# Fitting a minibinder to methylmalonyl-CoA epimerase

The surface covered by the starting binder combines a small hydrophobic patch on the target's strands with charged and polar residues nearby. The target is methylmalonyl-CoA epimerase from the Terrabacteria group, and the binder is a 93-residue miniprotein. Every structure and outcome here is computed, so the verdicts reflect predictions and no measured affinity.

Target: MTSSAEHSRFLPPGDIHHIGIIVPDIAAAVADYRRLGFLAGETTRVPEQNVDIAAIRAGNSWIELMSPIDHDSGLGRFLANRGQGIHHVAYLVDDLRATLAGLAAGGVELIDREPRVGLHGWVIAFIHPRSCAGVLTELVERASTEAGH

Starting binder: GKSRRYYIPFPREYDEDELSRVFISDEFAGMTDEELEEYMENIRRIVERYRRRGYDDLARAFERMLRALEEAMENASDDEENVPIKVSLVVRR

A model of the two together, with the target as the first chain:
């Protein structure tokens, strides 16, 4: 009979999917990253979420720059209180439901106990910052890579 | 894309049942018809993936979300700029 440690259901998060970075001036931030040699996409305004966003490819990951449109919003209050910088980190997982179950069993404080579909159409869940060294942490389920085989 | 927006209102309280948290997002922005069509197609792919994994309860939950979005599009009038999407199938006790 094998121990539960040998039958570990740990499905640890894998690569960083993206890092969300909050900035007061998205055009200035895009210029900063371009000076570092990154290729930055077009800035997209999402008024309903009170945010301008720009995606920057970083290897197999993304940097998502975010700037609040109305600074009286939740994102604007984050900027005022915490300053610009990393807002959240997102990690890829293969089976989000299984990962969340394992994390909960290990005592991790989850914001989302089950997978949900987020704004970008990804299957996601957030982990509370108290369990992540103070960093709001997102898990993003990897989409199938074997479409059409 | 045209000016019409679709959104799912965030309920103030969500301690009624566990499945409601899967369907409700306060992050859900208004979408044009074109954006919503793309979003719904993505949900169809998610449903298929979850069925293949044997997660039928979540697949049905995502299907309910998909049907609510489809219904919102079908019922929207030409003069509505902001279409609230009714979350279907929260069974209360």
């Amino acid at each position: 009979m094998t121990s539960s440690a040998e039958h570990s259901r740990f499905l640890p998060p894998g690569d960083i999917h993206h890092i969300g970075i909050i900035v007061p001036d998205i055009a200035a931030a895009v210029a900063d990253y371009r000076r570092l040699g990154f290729l930055a996409g077009e800035t997209t305004r999402v008024p309903e979420q009170n945010v301008d966003i720009a995606a920057i490819r970083a290897g197999n990951s993304w940097i998502e720059l975010m700037s609040p449109i109305d600074h009286d919003s939740g994102l604007g209050r984050f900027l005022a209180n915490r300053g610009q910088g990393i807002h959240h980190v997102a990690y890829l997982v293969d089976d989000l439901r299984a990962t969340l179950a394992g994390l909960a069993a290990g005592g991790v404080e989850l914001i989302d106990r089950e997978p949900r579909v987020g704004l970008h159409g990804w299957v996601i869940a957030f982990i509370h910052p108290r369990s992540c060294a103070g960093v709001l942490t997102e898990l993003v389920e990897r989409a199938s890579t074997e479409a059409g085989h | 894309g045209k000016s019409r927006r679709y959104y799912i209102p965030f309920p103030r309280e969500y301690d009624e049942d566990e499945l409601s948290r899967v369907f409700i997002s306060d992050e859900f922005a208004g979408m044009t018809d074109e954006e919503l069509e793309e979003y719904m197609e993505n949900i169809r792919r998610i449903v298929e993936r979850y069925r293949r994994r044997g997660y039928d309860d979540l697949a049905r939950a995502f299907e309910r979300m998909l049907r609510a979005l489809e219904e919102a599009m079908e019922n929207a009038s030409d003069d509505e700029e902001n279409v609230p999407i009714k979350v279907s199938l929260v069974v209360r006790r």

Initially, binder helices 2 and 3 supply most contacts, around target Val117 and at target Asp95, Arg97 and Glu141. Each mutant is made from the running best and compared with it.

## 1. Arg53→Asn

What happens when Arg53→Asn shortens a side chain in binder helix 2?

Result: Predicted affinity decreases, and the starting design remains the running best. Arg53 hydrogen-bonds to the backbone of target Asp94 and forms a salt bridge with target Glu141. Short, neutral asparagine probably cannot do both, though the mutant has no reliable pose to inspect.

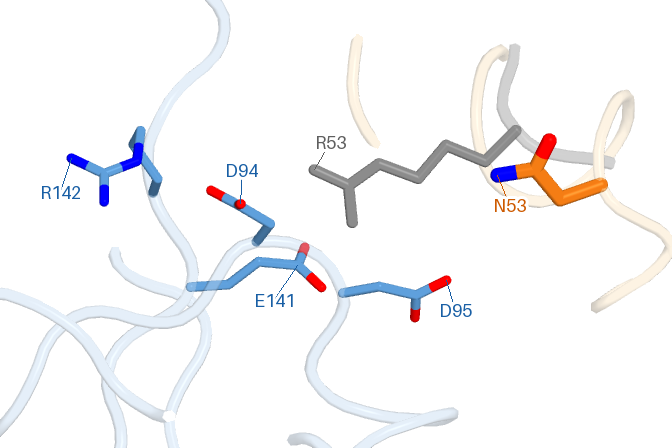
Arg53→Asn, with the old side chain gray, the new one orange, and target Asp94, Asp95, Glu141 and Arg142 blue. In every panel, a dashed line is a polar contact in that particular model; the discussion ignores those that don't recur across predictions.

## 2. Tyr50→Gln

How does Tyr50→Gln fare in the same helix?

Result: It is predicted to be harmless, but is not kept. Tyrosine both rests against target Glu141 and hydrogen-bonds to it, while glutamine retains only the bond. That bond may suffice, or new contacts in the shifted pose may compensate.

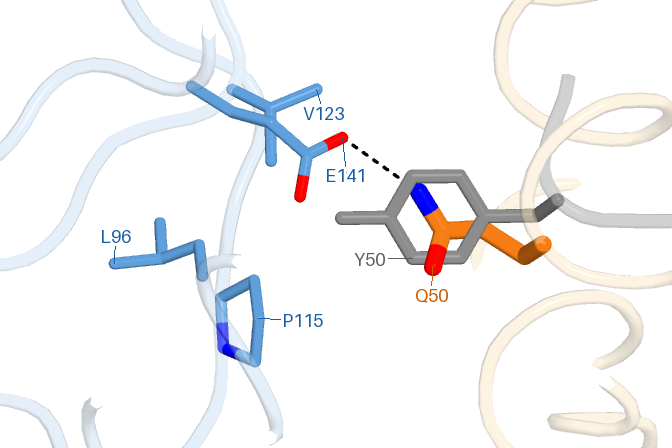
Tyr50→Gln beside target Leu96, Pro115, Val123 and Glu141.

## 3. Val22→Leu, Phe23→Ala, Leu89→Ile

What comes of Val22→Leu in helix 1, with Phe23→Ala and Leu89→Ile in loops?

Result: This mutant is far superior by the score and becomes the running best. None of the old residues holds a steady target contact. Now Leu22 packs against target Pro129 and makes a backbone hydrogen bond to target His87, while Ala23 nestles against target Leu75 and Phe78. Ile89 stays unengaged.

The pose shifts, and binder residues 10 to 12 gain contacts with target Arg116 and Asp112. Removing the bulky ring may allow a closer approach, but no single replacement can take the credit.

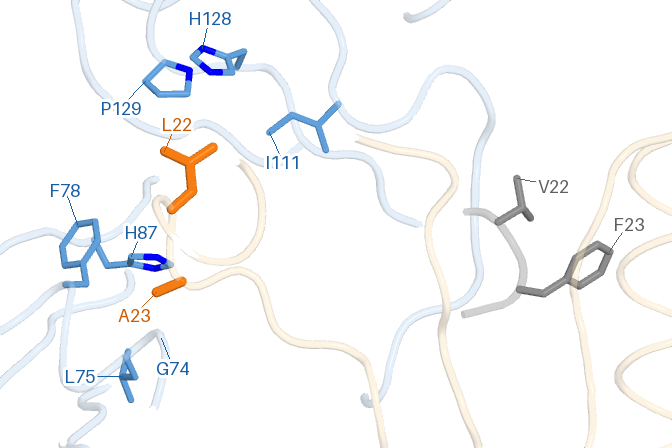
Val22→Leu and Phe23→Ala near target Leu75, Phe78, His87 and Pro129, with the old binder laid onto the new pose.

## 4. Leu22→Val, Phe28→Asp, Tyr50→Met

What if Leu22→Val in helix 1 accompanies Phe28→Asp in strand 2 and Tyr50→Met in helix 2?

Result: A much weaker binder is expected, with no dependable placement on the target. The old residues contact target His87, Pro129, Gln49 and Glu141. Valine has less reach than leucine, and methionine lacks tyrosine's hydrogen-bond donor, but the three effects cannot be separated.

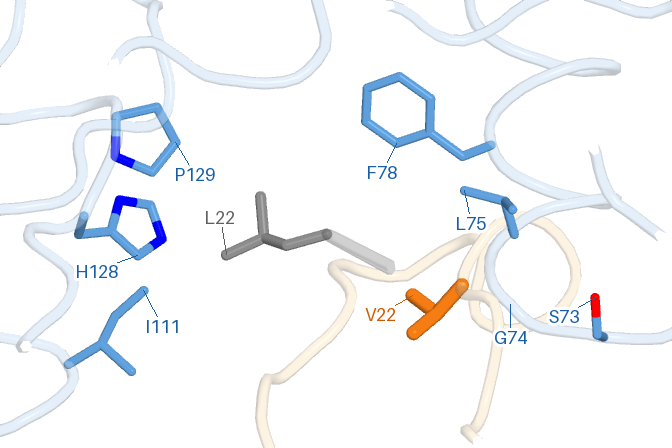
Leu22→Val, overlaid on the earlier pose, near target Leu75, Phe78 and Pro129.

## 5. Phe10→Leu, Glu18→Gln, Ile24→Met

How do the loop replacements Phe10→Leu and Ile24→Met combine with Glu18→Gln in helix 1?

Result: Predicted affinity decreases sharply, and the pose becomes uncertain. In the running best, Phe10 lies along target residues 116 to 119, Ile24 meets target Phe126 and Leu136, and Glu18 engages target His128 and Arg130. Glutamine cannot keep the salt bridge to Arg130, and altered hydrophobic shapes may add to the cost.

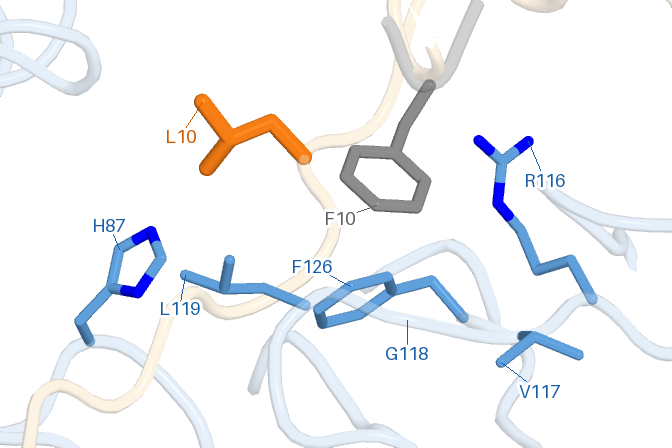
Phe10→Leu, overlaid on the earlier pose, beside target Arg116, Val117, Gly118 and Leu119.

## 6. Phe62→Ile

What does Phe62→Ile, one hydrophobic residue for another, do in helix 3?

Result: It is predicted to be very harmful. Phe62 lies against target Arg116 and Val117, whereas the mutant cannot be placed with confidence. The broad, flat ring presumably covers surface that branched isoleucine cannot reach.

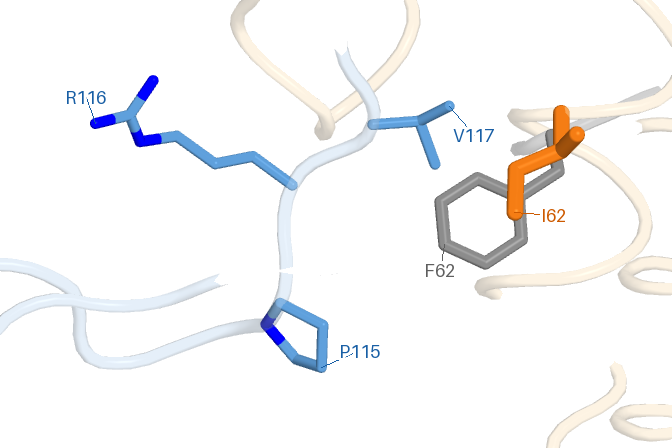
Phe62→Ile beside target Pro115, Arg116 and Val117.

## 7. Ala23→Leu

How does the loop after helix 1 respond to Ala23→Leu?

Result: The mutant is far inferior by the score. Alanine fits against target Leu75 and Phe78, but leucine only grazes target Gly74 and Leu75, and binder residues 10 to 12 lose contacts. Together with the earlier phenylalanine, this suggests that the site suits a small side chain.

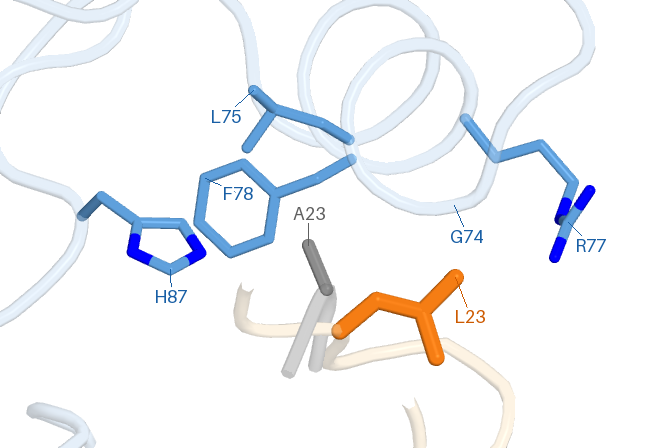
Ala23→Leu near target Gly74, Leu75 and Phe78.

## 8. Ile43→Val

Does Ile43→Val, trimming one carbon from helix 2, make a difference?

Result: Predicted affinity is about unchanged, and Ile43 stays. Either side chain merely brushes target Val117, which probably explains the tolerance.

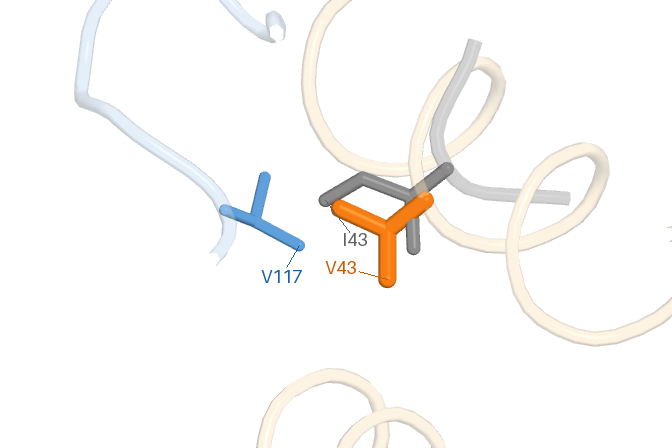
Ile43→Val beside target Val117.

## 9. Glu18→Tyr

What follows when Glu18→Tyr puts a ring on helix 1?

Result: The replacement is expected to hurt badly. Glutamate hydrogen-bonds to target His128 and pairs with target Arg130, while tyrosine finds no lasting partner. The pose moves, and binder Phe10, Arg12 and Tyr14 lose contacts, suggesting that the carboxylate helps anchor this region.

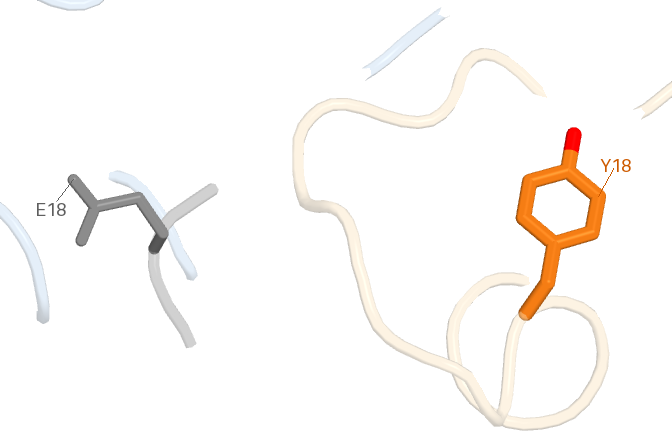
Glu18→Tyr, with the old binder laid onto the new pose and no target residue near enough to draw.

## 10. Pro9→Arg

What is the effect of Pro9→Arg in strand 1?

Result: Predicted affinity increases, and Arg9 joins the running best. Neither residue steadily touches the target. Elsewhere, binder Glu27 gains a backbone hydrogen bond to target Gln49, while binder Pro11 loses one to target Arg116. The contacts do not explain the gain, though removing proline may relax the strand.

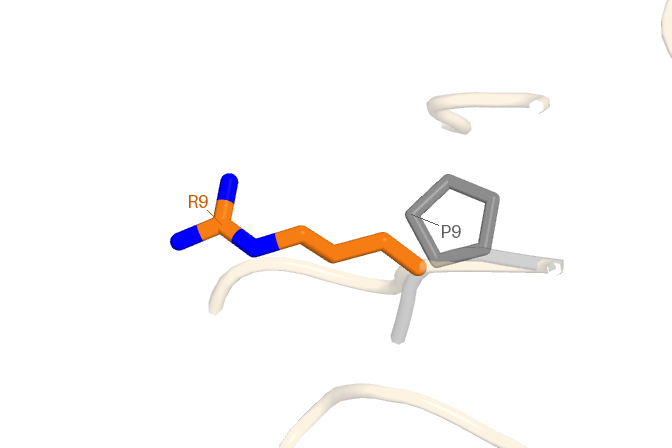
Pro9→Arg, with no target residue close enough to show.

## 11. Tyr14→Trp, Ala23→Thr, Glu27→Tyr

Where do Tyr14→Trp and Ala23→Thr in loops, plus Glu27→Tyr in strand 2, take the design?

Result: It is expected to be a far weaker binder. Trp14 extends its packing from target Ile111 to Glu109 and Leu110, and Thr23 adds a hydrogen bond to target His87. Tyr27, however, loses the backbone bond to target Gln49. That loss or crowding at binder position 23 may outweigh the additions.

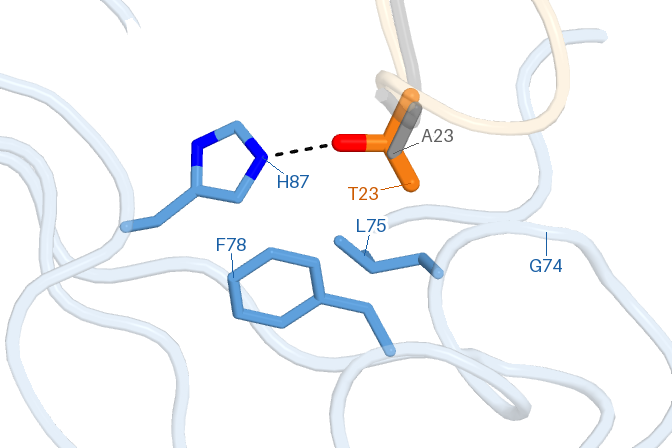
Ala23→Thr among target Gly74, Leu75, Phe78 and His87.

## 12. Tyr39→Asn, Leu58→Glu, Phe62→Ile

What about Tyr39→Asn in helix 2, with Leu58→Glu and Phe62→Ile in helix 3?

Result: The combination is predicted to be very harmful. Asn39 bonds to the backbone of target His120 and Glu58 forms a salt bridge with target Arg97, but these positions give up their packing against target Val117 and Pro115. Ile62, already costly alone, makes no steady contact. Polar gains seem a poor exchange for this hydrophobic cover.

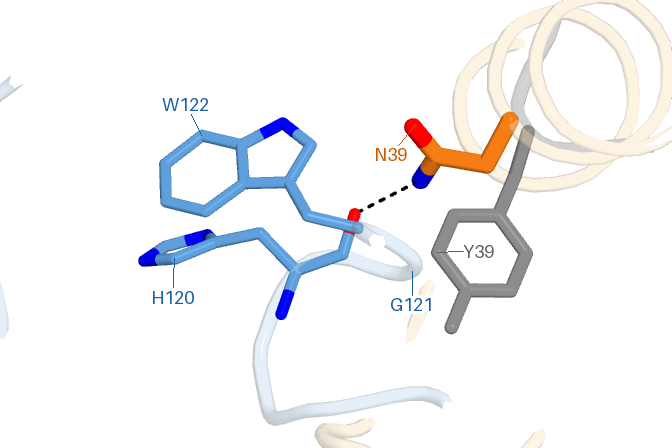
Tyr39→Asn near target His120, Gly121 and Trp122, with the old binder laid onto the new pose.

## 13. Pro11→Lys, Glu18→Asp, Glu27→Pro

How do Pro11→Lys in a loop, Glu18→Asp in helix 1 and Glu27→Pro in strand 2 fare together?

Result: By the score, they are markedly inferior. Lys11 gains a backbone bond to target Arg116 as binder Phe10 loses its own. Pro27 trades the bond to target Gln49 for packing against target Ile53. Asp18 keeps its charge yet loses target His128, hinting that length matters there, although its share of the loss is unknown.

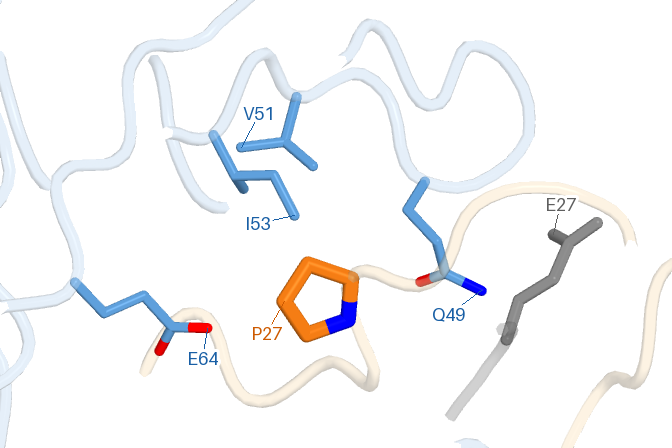
Glu27→Pro near target Gln49, Val51 and Ile53, with the old binder laid onto the new pose.

## 14. Tyr50→Lys, Arg53→Lys, Asp57→Glu

What happens with Tyr50→Lys and Arg53→Lys in helix 2 and Asp57→Glu in helix 3?

Result: Predicted affinity decreases greatly, and no trustworthy pose emerges. The original trio forms a polar network with target Asp94, Asp95, Arg97 and Glu141. The new charges look complementary, so side-chain geometry probably matters too.

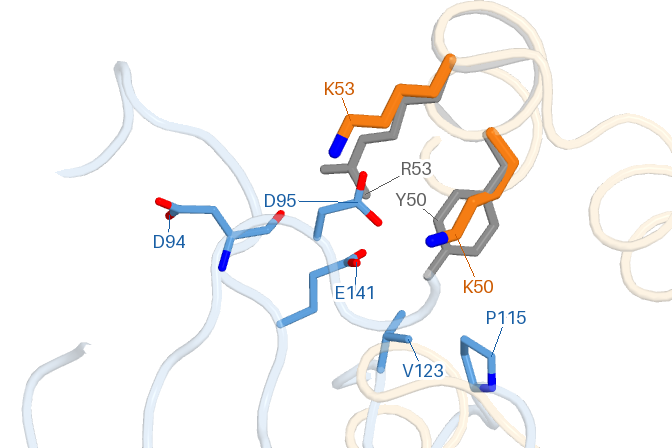
Arg53→Lys and Tyr50→Lys, overlaid on the earlier pose, near target Asp94, Asp95 and Glu141.

## 15. Tyr7→Asn, Phe10→Tyr, Asn42→Ser

What comes of Tyr7→Asn in strand 1, Phe10→Tyr in the following loop and Asn42→Ser in helix 2?

Result: The set is predicted to be helpful, and all three enter the running best. Tyr10 keeps phenylalanine's contacts with target Arg116 and adds a hydrogen bond to the backbone of target Val117. Asn7 lets go of target Glu48, while Ser42 still touches target Gly121 but loses the hydrogen bond. Tyr10's hydroxyl is a plausible contributor, though it is not tested alone.

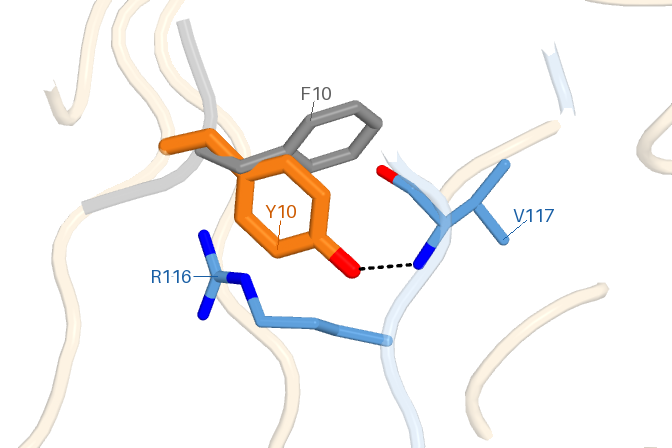
Phe10→Tyr beside target Arg116 and Val117.

## 16. Arg5→Lys, Tyr55→Leu, Leu58→Phe

How does the binder respond to Arg5→Lys in strand 1, Tyr55→Leu in a loop and Leu58→Phe in helix 3?

Result: Much weaker binding is expected, with the pose unresolved. Arg5 has no steady contact to lose. Leucine cannot reproduce Tyr55's hydrogen bond to target Asp95, and phenylalanine may crowd Leu58's place against target Arg97 and Pro115.

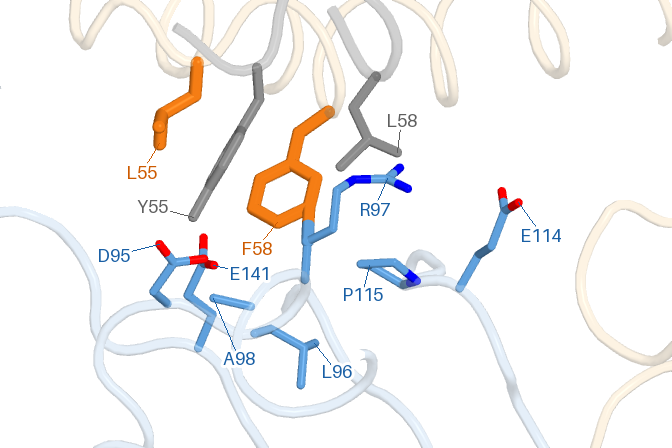
Leu58→Phe and Tyr55→Leu, overlaid on the earlier pose, near target Asp95, Arg97 and Pro115.

## 17. Ser20→Arg

What does Ser20→Arg do in helix 1?

Result: The score is essentially level, so Ser20 stays. Serine hydrogen-bonds to target Arg77, which the new arginine only skims. That bond apparently contributes little.

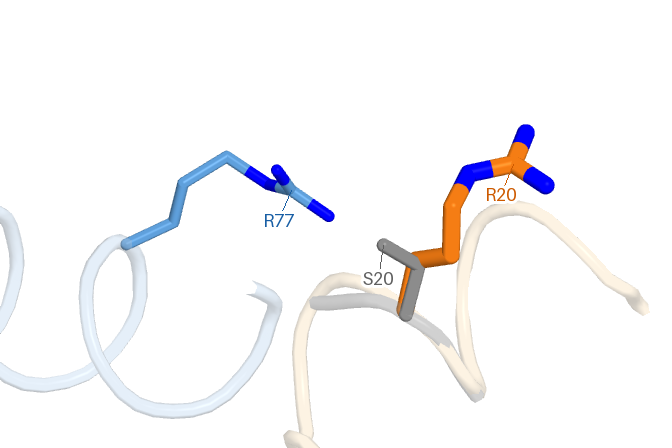
Ser20→Arg beside target Arg77.

## 18. Tyr55→Asn

How does Tyr55→Asn fare between helices 2 and 3?

Result: It is expected to hurt, and is not kept. Tyrosine hydrogen-bonds to target Asp95 and lies against both it and target Arg97. Asparagine holds neither steadily, probably because it is too short.

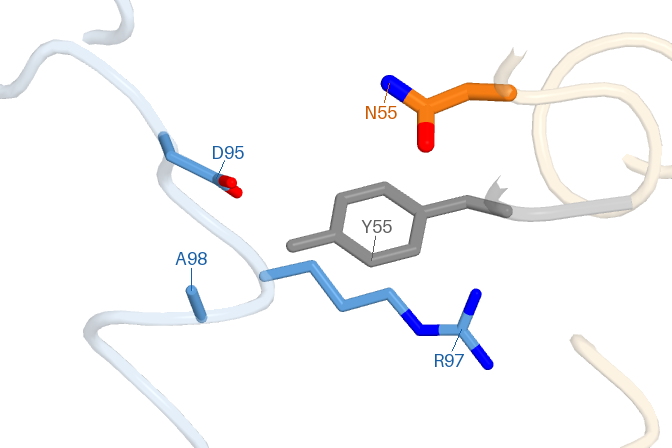
Tyr55→Asn near target Asp95, Arg97 and Ala98.

## What this target wants from a binder

The overall best is mutant 15, far superior to the start by the score, with a confidently predicted interface. It carries Tyr7→Asn, Pro9→Arg, Phe10→Tyr, Val22→Leu, Phe23→Ala, Asn42→Ser and Leu89→Ile.

Final binder: GKSRRYNIRYPREYDEDELSRLAISDEFAGMTDEELEEYMESIRRIVERYRRRGYDDLARAFERMLRALEEAMENASDDEENVPIKVSIVVRR

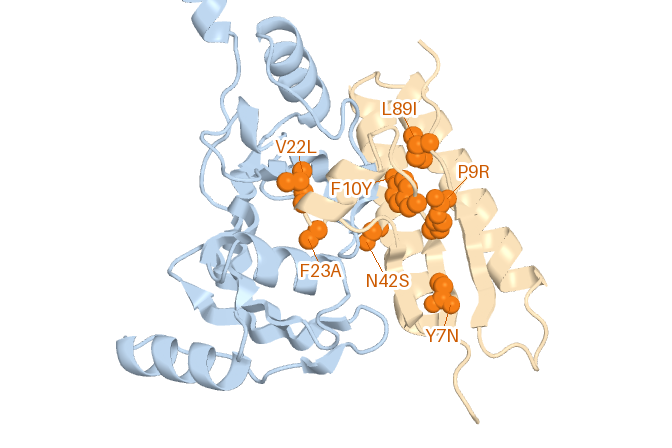
The whole final complex, with the target pale blue, the binder pale orange and side chains that differ from the start as orange spheres.

The predictions favor hydrophobic cover around target Pro115 and Val117, with a ring at binder position 62 alongside Tyr39, Ile46 and Leu58. They also favor long polar side chains: binder Glu18 facing target His128 and Arg130, binder Arg53 facing target Asp95 and Glu141, and binder Tyr55 facing target Asp95 and Arg97. On the binder, Leu22, a small Ala23 and Tyr10 are favored as parts of combinations, and arginine is preferred to proline at position 9.

Binder positions 20 and 43 appear tolerant, and position 50 accepts glutamine, which keeps its hydrogen bond. The predictions argue against bulk at position 23, replacing Glu18, and shortening residues 53, 55 or 62.